# Minibinder variants against a Methylobacterium CBS domain-containing protein

The binder covered a surface of strands and loops on a CBS domain-containing protein from Methylobacterium. Much of that surface was hydrophobic, with several aspartates among the aromatic and aliphatic side chains.

Target sequence: MENSDASGRGAALHYIRADRTVRDAVRLLSRPGSDALVVIDGRPDSDGAIVGLLTERDIFRALTAGGLEVLDALVWTLARADFAAVDVGLAPQERLAAFCRHRTEHLAVMDGFALRSVESIWDCLAAPSARTAAPGP

Starting binder, 81 residues: GSVSLEPLFPERRLKGPVASVLIIFLPENDADEPVATAIARDAEGTALAFRLRVTRRSEEPEALPRRFREVERAVRRILGQ

In silico complex, binder last:
């Protein structure tokens, strides 16, 4: 499942069900433009509630701690709900500060309570508005 | 009253008191009765996720975004805090 509204809000959301394997997550993260996954509850009769996020770094840490057997574990065991979140209206300079303050490479970008995107620090630095908003004369 | 919380993974536990609560839902769940997630987190970074359902009232068409304090109290009540 993928949110395909990429025309005005940066990177598309990339999803994985919590009951998929870490191996499946690795395959999804190997795709260009995806270095974070939104983990959703995929049980039958579930409405797809968000469980957490899963990044390449999270999987790397799990592999170093648990070895290759981690690839057969379920995604929900690695999903992290402690991700940092910011409002979509936060100015670009304040977004960069939030990456540093939370010591994170990813931010959940929220409009009210709706998750609009997961922004990497590199996407934030590359955005035209961030470059044109630099302090000037 | 109209807030319902169900643990998404009932065997997980926080290590300490709730330090923050985040309410979050996917964009495709912005229908009239969205299913959201309440995420409770302690200071040590442990987090619990709850399926959150809010009964809508006609006088509050966006009740979920404005009922954060009610959700937070419900989370603390379920966790015995």
């Amino acid at each position: 499942m993928e949110n395909s509204d990429a025309s005005g809000r940066g990177a598309a959301l990339h999803y994985i069900r919590a009951d998929r394997t870490v191996r499946d997550a690795v395959r999804l993260l190997s795709r260009p433009g995806s270095d974070a996954l939104v983990v959703i509850d995929g049980r039958p009769d579930s409405d797809g509630a968000i469980v957490g996020l899963l990044t390449e770094r999270d999987i790397f840490r799990a592999l170093t701690a648990g070895g290759l057997e981690v690839l057969d574990a379920l995604v929900w065991t690695l999903a992290r709900a402690d991700f940092a979140a910011v409002d979509v209206g936060l100015a670009p300079q304040e977004r960069l500060a939030a990456f540093c303050r939370h010591r994170t490479e990813h931010l959940a970008v929220m409009d009210g309570f709706a998750l609009r995107s997961v922004e990497s620090i590199w996407d934030c630095l590359a955005a035209p508005s961030a470059r044109t908003a630099a302090p000037g004369p | 009253g109209s807030v319902s919380l169900e643990p998404l993974f009932p065997e997980r536990r926080l290590k300490g008191p709730v330090a923050s609560v985040l309410i979050i839902f996917l964009p495709e769940n912005d229908a009239d009765e969205p299913v959201a997630t309440a995420i409770a987190r302690d200071a040590e970074g442990t987090a619990l996720a709850f399926r959150l359902r809010v009964t809508r009232r006609s006088e509050e068409p966006e009740a979920l975004p404005r009922r954060f304090r009610e959700v937070e109290r419900a989370v603390r009540r379920i966790l015995g805090q």

All structures and outcomes here were computed, and although plausible they have not been verified by measurement. Each candidate added two substitutions to the incumbent, the best design so far, and these were carried forward only if it outperformed that design.

## 1. I23W and F25W

In the binder's second strand, Ile23 rested on target Phe113, while Phe25 touched target Phe113 and Ala114 and formed backbone hydrogen bonds with Phe113 and Leu115. The candidate greatly underperformed in silico and had no reliable pose. Two tryptophans may have been too bulky for the backbones to pair.

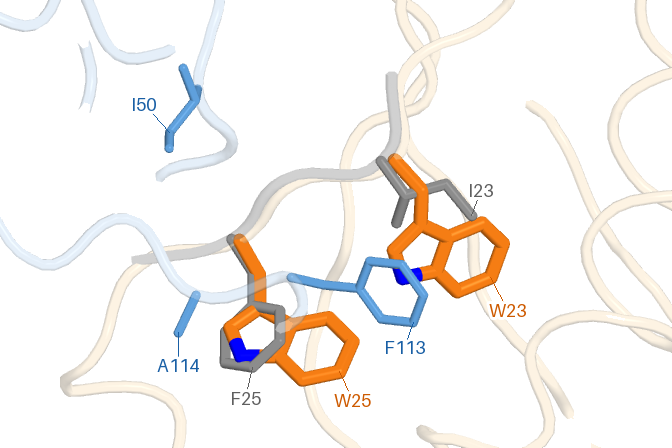
I23W and F25W near target Ile50, Phe113 and Ala114, with old side chains gray, new ones orange and target residues blue. Dashes in these pictures mark polar contacts in a single prediction; the text follows the consensus of the predictions, so the two can differ.

## 2. F9M and T37N

Binder loop residue Phe9 lay against target Val51 and Trp76, and third-strand Thr37 contacted target Ile50 and hydrogen-bonded to its backbone. The pair was computed to be highly unfavorable, leaving the binder's placement uncertain. Losing either the aromatic ring or threonine's hydroxyl could have been responsible.

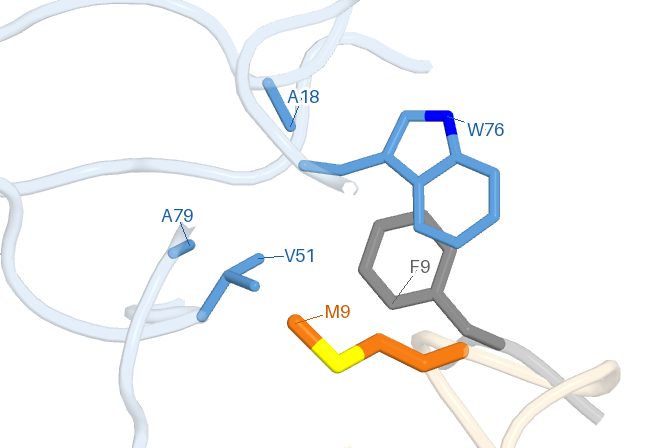
F9M beside target Val51 and Trp76.

## 3. T37W and L64Y

Binder Thr37 hydrogen-bonded to target Ile50, whereas Leu64, in the binder's helix, only grazed target Phe113. This candidate underperformed by a wide margin in silico. No dependable complex emerged, possibly because tryptophan could not fit where a small side chain had approached the target backbone.

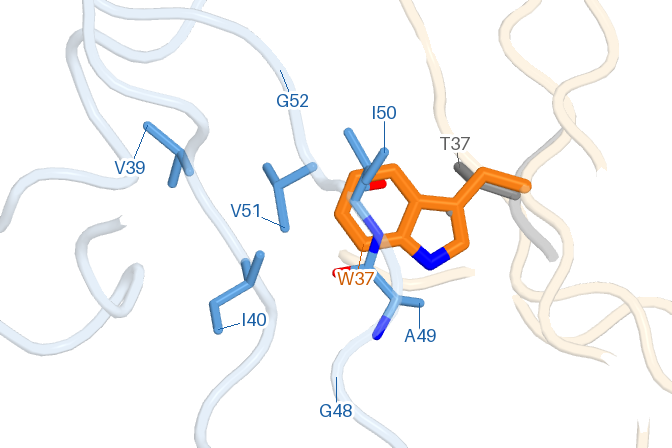
T37W overlaid on the incumbent's pose near target Ala49, Ile50 and Val51.

## 4. L26W and P27L

In the loop after the binder's second strand, Leu26 touched target Tyr15 and Ile50, and Pro27 touched target Leu13 and Leu115. The computed effect was strongly unfavorable, with no trustworthy pose. Added bulk or the loss of proline's rigidity may have distorted the loop.

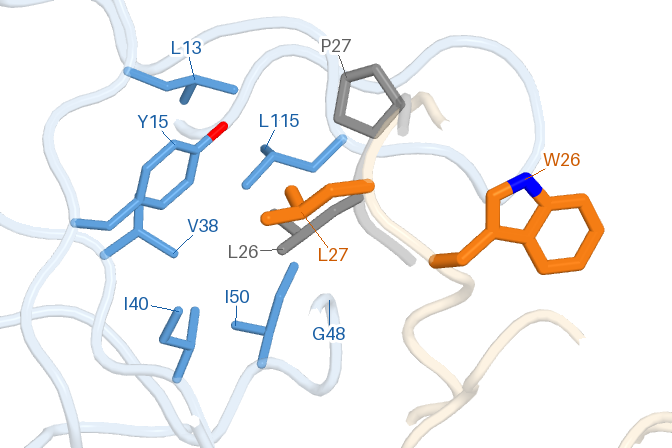
L26W and P27L among target Leu13, Tyr15, Ile50 and Leu115.

## 5. F25N and E28P

Binder Phe25 covered target Phe113 and Ala114, while loop residue Glu28 brushed target Met1 and Tyr15. In silico, the candidate underperformed severely and could not be placed reliably. Asparagine probably gave up packing beside the paired backbones, and proline may have strained the loop.

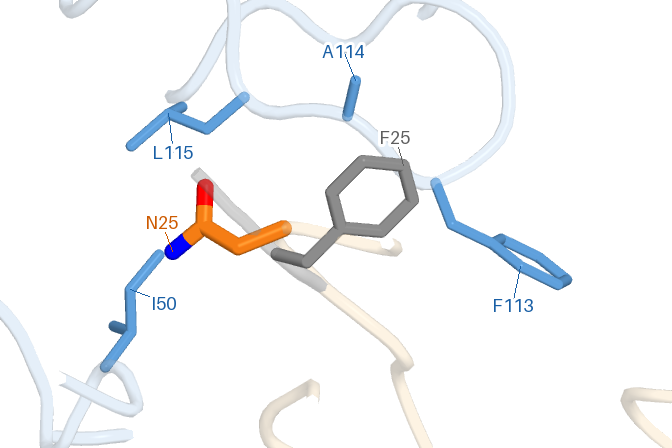
F25N overlaid on the incumbent's pose near target Phe113, Ala114 and Leu115.

## 6. I24R and R66N

Ile24, in the binder's second strand, nestled among target Ile50, Phe83, Met110 and Leu115; helical Arg66 had no lasting target contact. The substitutions were computed to be very unfavorable, and the pose was unresolved. Placing a charge in that hydrophobic cluster was the likelier cause.

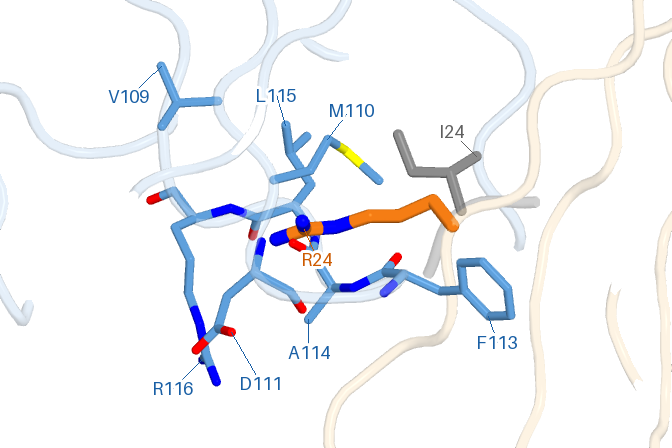
I24R overlaid on the incumbent's pose near target Met110 and Leu115.

## 7. A47M and A49Y

On the binder's fourth strand, Ala47 met target Ala81, and Ala49 scarcely reached target Val51. The candidate heavily underperformed in silico. Binder Met47 contacted target Arg80 and Ala81, Tyr49 leaned on Val51, and Arg41 gained a salt bridge to target Asp82, while binder Arg12 and Pro27 each lost an interaction. These contacts did not explain so large a drop.

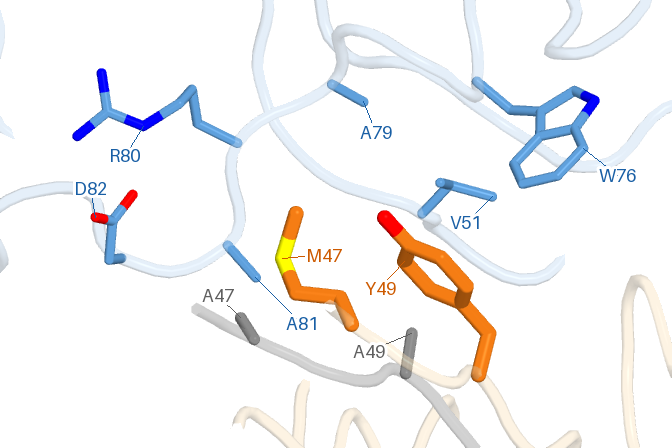
A47M and A49Y beside target Val51, Arg80 and Ala81.

## 8. A47M and R51T

Binder Ala47 touched target Ala81, and Arg51, on the same strand, sat near the like-charged target Arg43. This pairing was computed to be deeply unfavorable and yielded no credible pose. Any relief of repulsion was apparently outweighed, perhaps by the methionine shared with candidate 7.

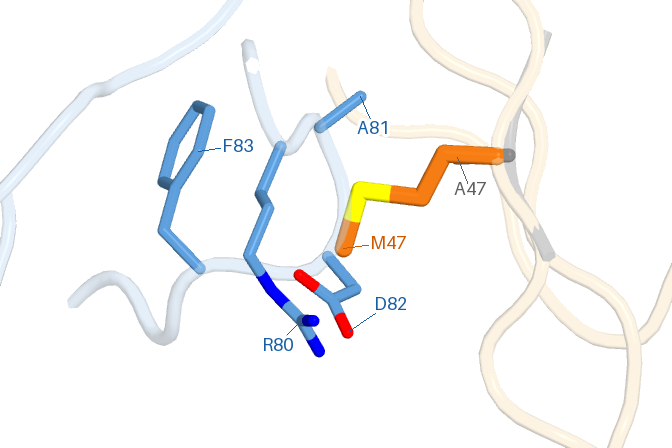
A47M overlaid on the incumbent's pose near target Ala81 and Asp82.

## 9. I24M and P27L

Binder Ile24 occupied the hydrophobic cluster around target Phe83, and Pro27 lay against target Leu13 and Leu115. The candidate underperformed badly in silico, with no settled placement. Hydrophobicity alone seemed insufficient: isoleucine's branched shape, proline's ring or both may have mattered.

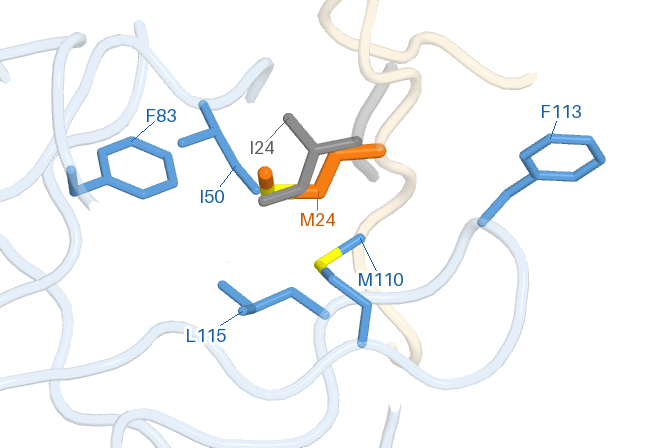
I24M among target Ile50, Phe83, Met110 and Leu115.

## 10. L64R and R67L

In the binder's helix, Leu64 skimmed target Phe113 and Arg67 had no steady partner on the target. The candidate outperformed the starting design in silico and became the incumbent. Both new side chains packed against Phe113, suggesting that better coverage of this ring helped, although neither substitution was tested alone.

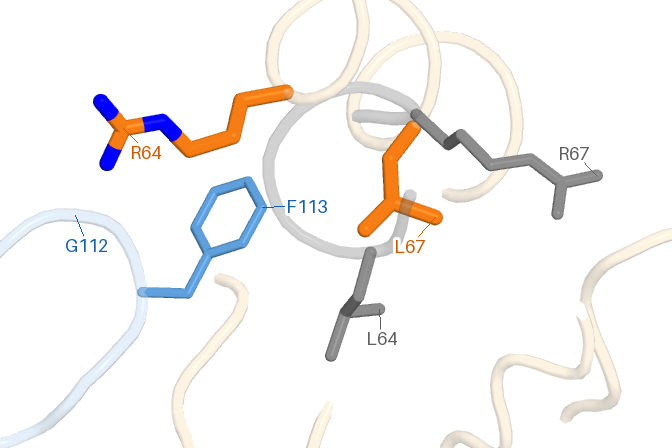
L64R and R67L near target Gly112 and Phe113, with the old binder overlaid on the new pose.

## 11. G45L and L67F

Gly45, in the binder's fourth strand, lightly touched target Asp82, and Leu67 rested on target Phe113. Together the substitutions were computed to be highly unfavorable, with no reliable complex. Leucine may have crowded the aspartate or disturbed a backbone shape that needed glycine.

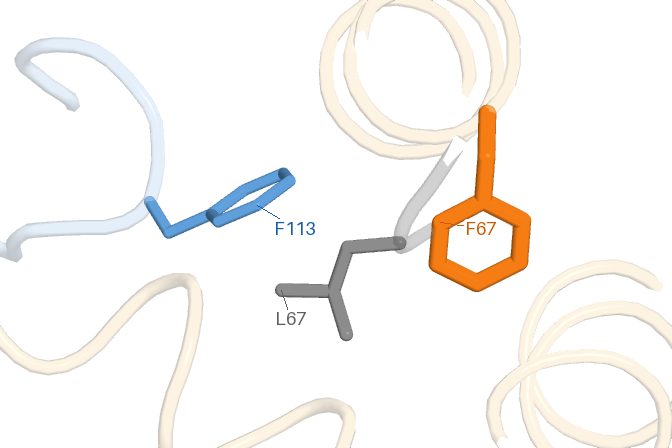
L67F overlaid on the incumbent's pose beside target Phe113.

## 12. F9Y and L67F

Binder Phe9 contacted target Val51 and Trp76, and Leu67 contacted target Phe113. Computed to be favorable, this candidate became the incumbent. Both new rings kept those partners, and binder Arg64 also reached target Gly112. Aromatic packing on Phe113 may have helped, and the tolerance of Phe67 here implicated G45L in candidate 11.

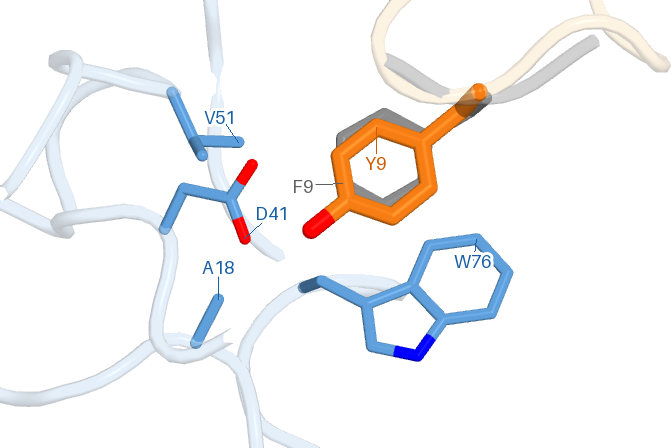
F9Y beside target Val51 and Trp76.

## 13. R12I and A47F

Binder loop residue Arg12 lay on target Trp76 and hydrogen-bonded to its backbone; Ala47 touched target Ala81 and Asp82. The candidate underperformed in silico. Ile12 made no lasting contact, while Phe47 kept alanine's partners, so packing on Trp76 was apparently surrendered for little return.

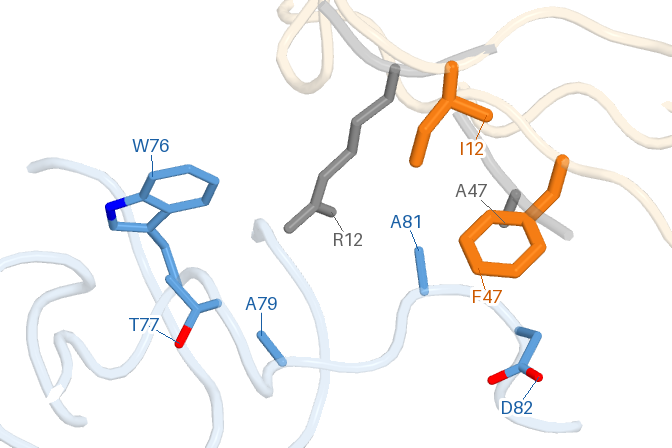
R12I and A47F near target Trp76, Ala81 and Asp82.

## 14. L26R and R64L

Binder Leu26 sat against target Tyr15 and Ile50, and Arg64 against target Gly112 and Phe113. The computed result was strongly unfavorable. Arg26 kept leucine's partners and added target Ile40, Leu64 lost Gly112, and binder Arg41 stopped packing against target Asp82. A charge among hydrophobic neighbors may have cost more than the new hydrogen bonds from binder Tyr9 repaid.

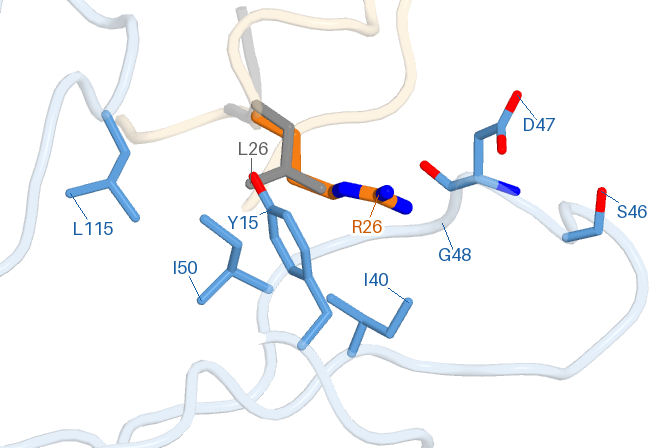
L26R among target Tyr15, Ile40 and Ile50.

## 15. R12L and I24K

Binder Arg12 engaged target Trp76, and Ile24 sat among target Ile50, Phe83, Met110 and Leu115. The candidate greatly underperformed in silico and lacked a dependable pose. As in candidate 6, a buried charge at position 24 was the main suspect.

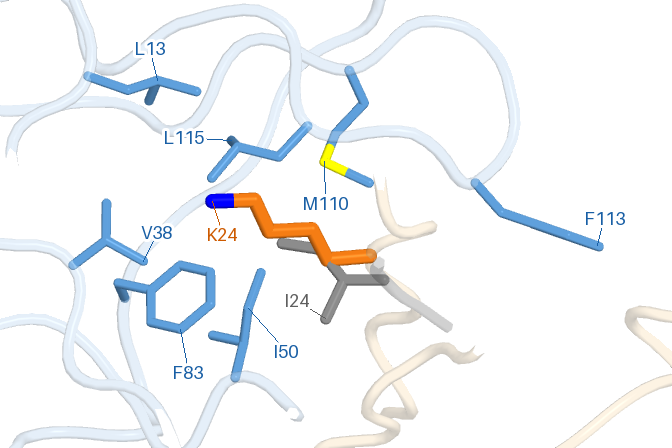
I24K overlaid on the incumbent's pose among target Ile50, Phe83, Met110 and Leu115.

## 16. Y9F and A49P

Binder Tyr9 touched target Val51 and Trp76, while binder Ala49 only grazed Val51. The candidate outperformed the incumbent in silico and replaced it. Phe9 kept the same partners, Pro49 brushed target Ile50, Val51 and Ala81, and binder Arg12 lost its hydrogen bond to Trp76. The contacts offered no clear explanation, though proline may have stiffened the local backbone.

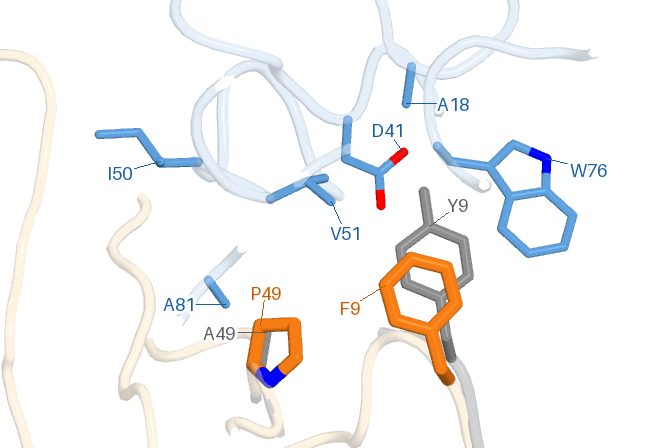
Y9F and A49P near target Ile50, Val51, Trp76 and Ala81.

## 17. E59L and F68Q

Binder loop residue Glu59 leaned on target Phe113; helical Phe68 had no consistent target contact. The pair was computed to be very unfavorable, leaving the pose uncertain. Glutamine may have weakened the binder's own core, or leucine may have disturbed the packing around Phe113.

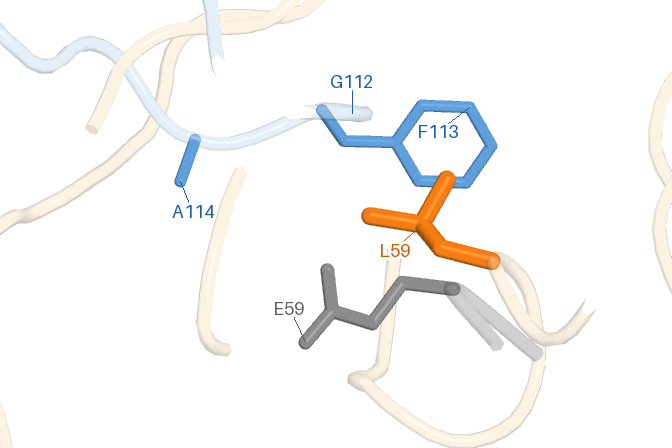
E59L overlaid on the incumbent's pose near target Gly112, Phe113 and Ala114.

## 18. I39Y and R64P

Ile39, in the binder's third strand, contacted target Ala81 and Phe83, and Arg64 covered target Gly112 and Phe113. In silico, the candidate underperformed by a large margin. Tyr39 kept its partners and hydrogen-bonded to the backbone of target Ile50, but binder Ile24 lost Ile50 and Pro64 made no steady contact. Proline probably disrupted the helix, and tyrosine may have shifted the central packing.

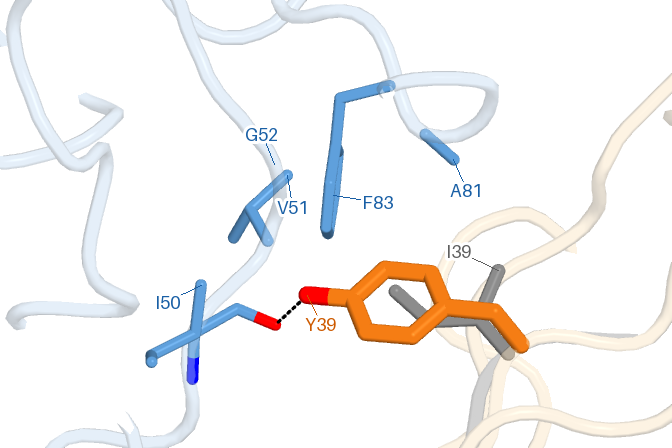
I39Y beside target Ile50, Ala81 and Phe83.

## The best design and what the predictions favored

Candidate 16 was the best overall and far outperformed the start in silico, with a confidently predicted interface. Its net substitutions were A49P, L64R and R67F.

Final sequence: GSVSLEPLFPERRLKGPVASVLIIFLPENDADEPVATAIARDAEGTALPFRLRVTRRSEEPEARPRFFREVERAVRRILGQ

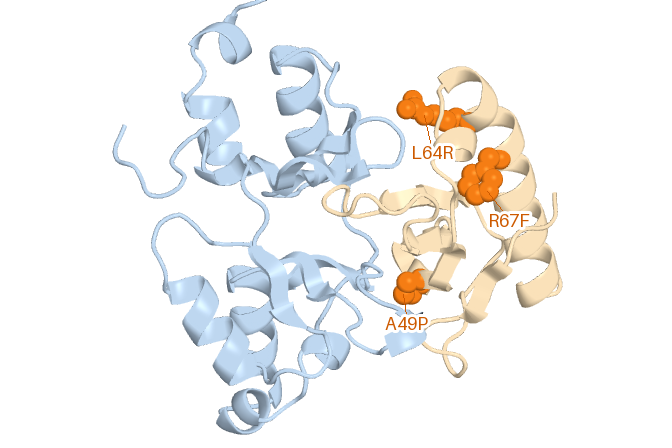
The final complex, with the target pale blue, the binder pale orange and side chains that differ from the start as orange spheres.

The predictions favored a binder strand paired with the backbone of target Phe113 and Leu115 through Phe25, with Ile24 in the adjoining hydrophobic cluster and Leu26 and Pro27 in the following loop. Binder Thr37 supplied a small hydrogen-bonding side chain at target Ile50, and Ile39 a branched hydrophobic one at target Phe83. The preferred designs also kept an aromatic ring at position 9 against target Val51 and Trp76, and surrounded target Phe113 with Ile23, Phe25, Glu59, Arg64 and Phe67.

The predictions argued against positive charge at binder positions 24 and 26, tryptophan along the paired strand, replacement of Thr37, bulky side chains at 45, 47 and 49, and proline in the helix, although proline was accommodated at 49. Because substitutions always came in pairs, each preference at a single position remained an inference.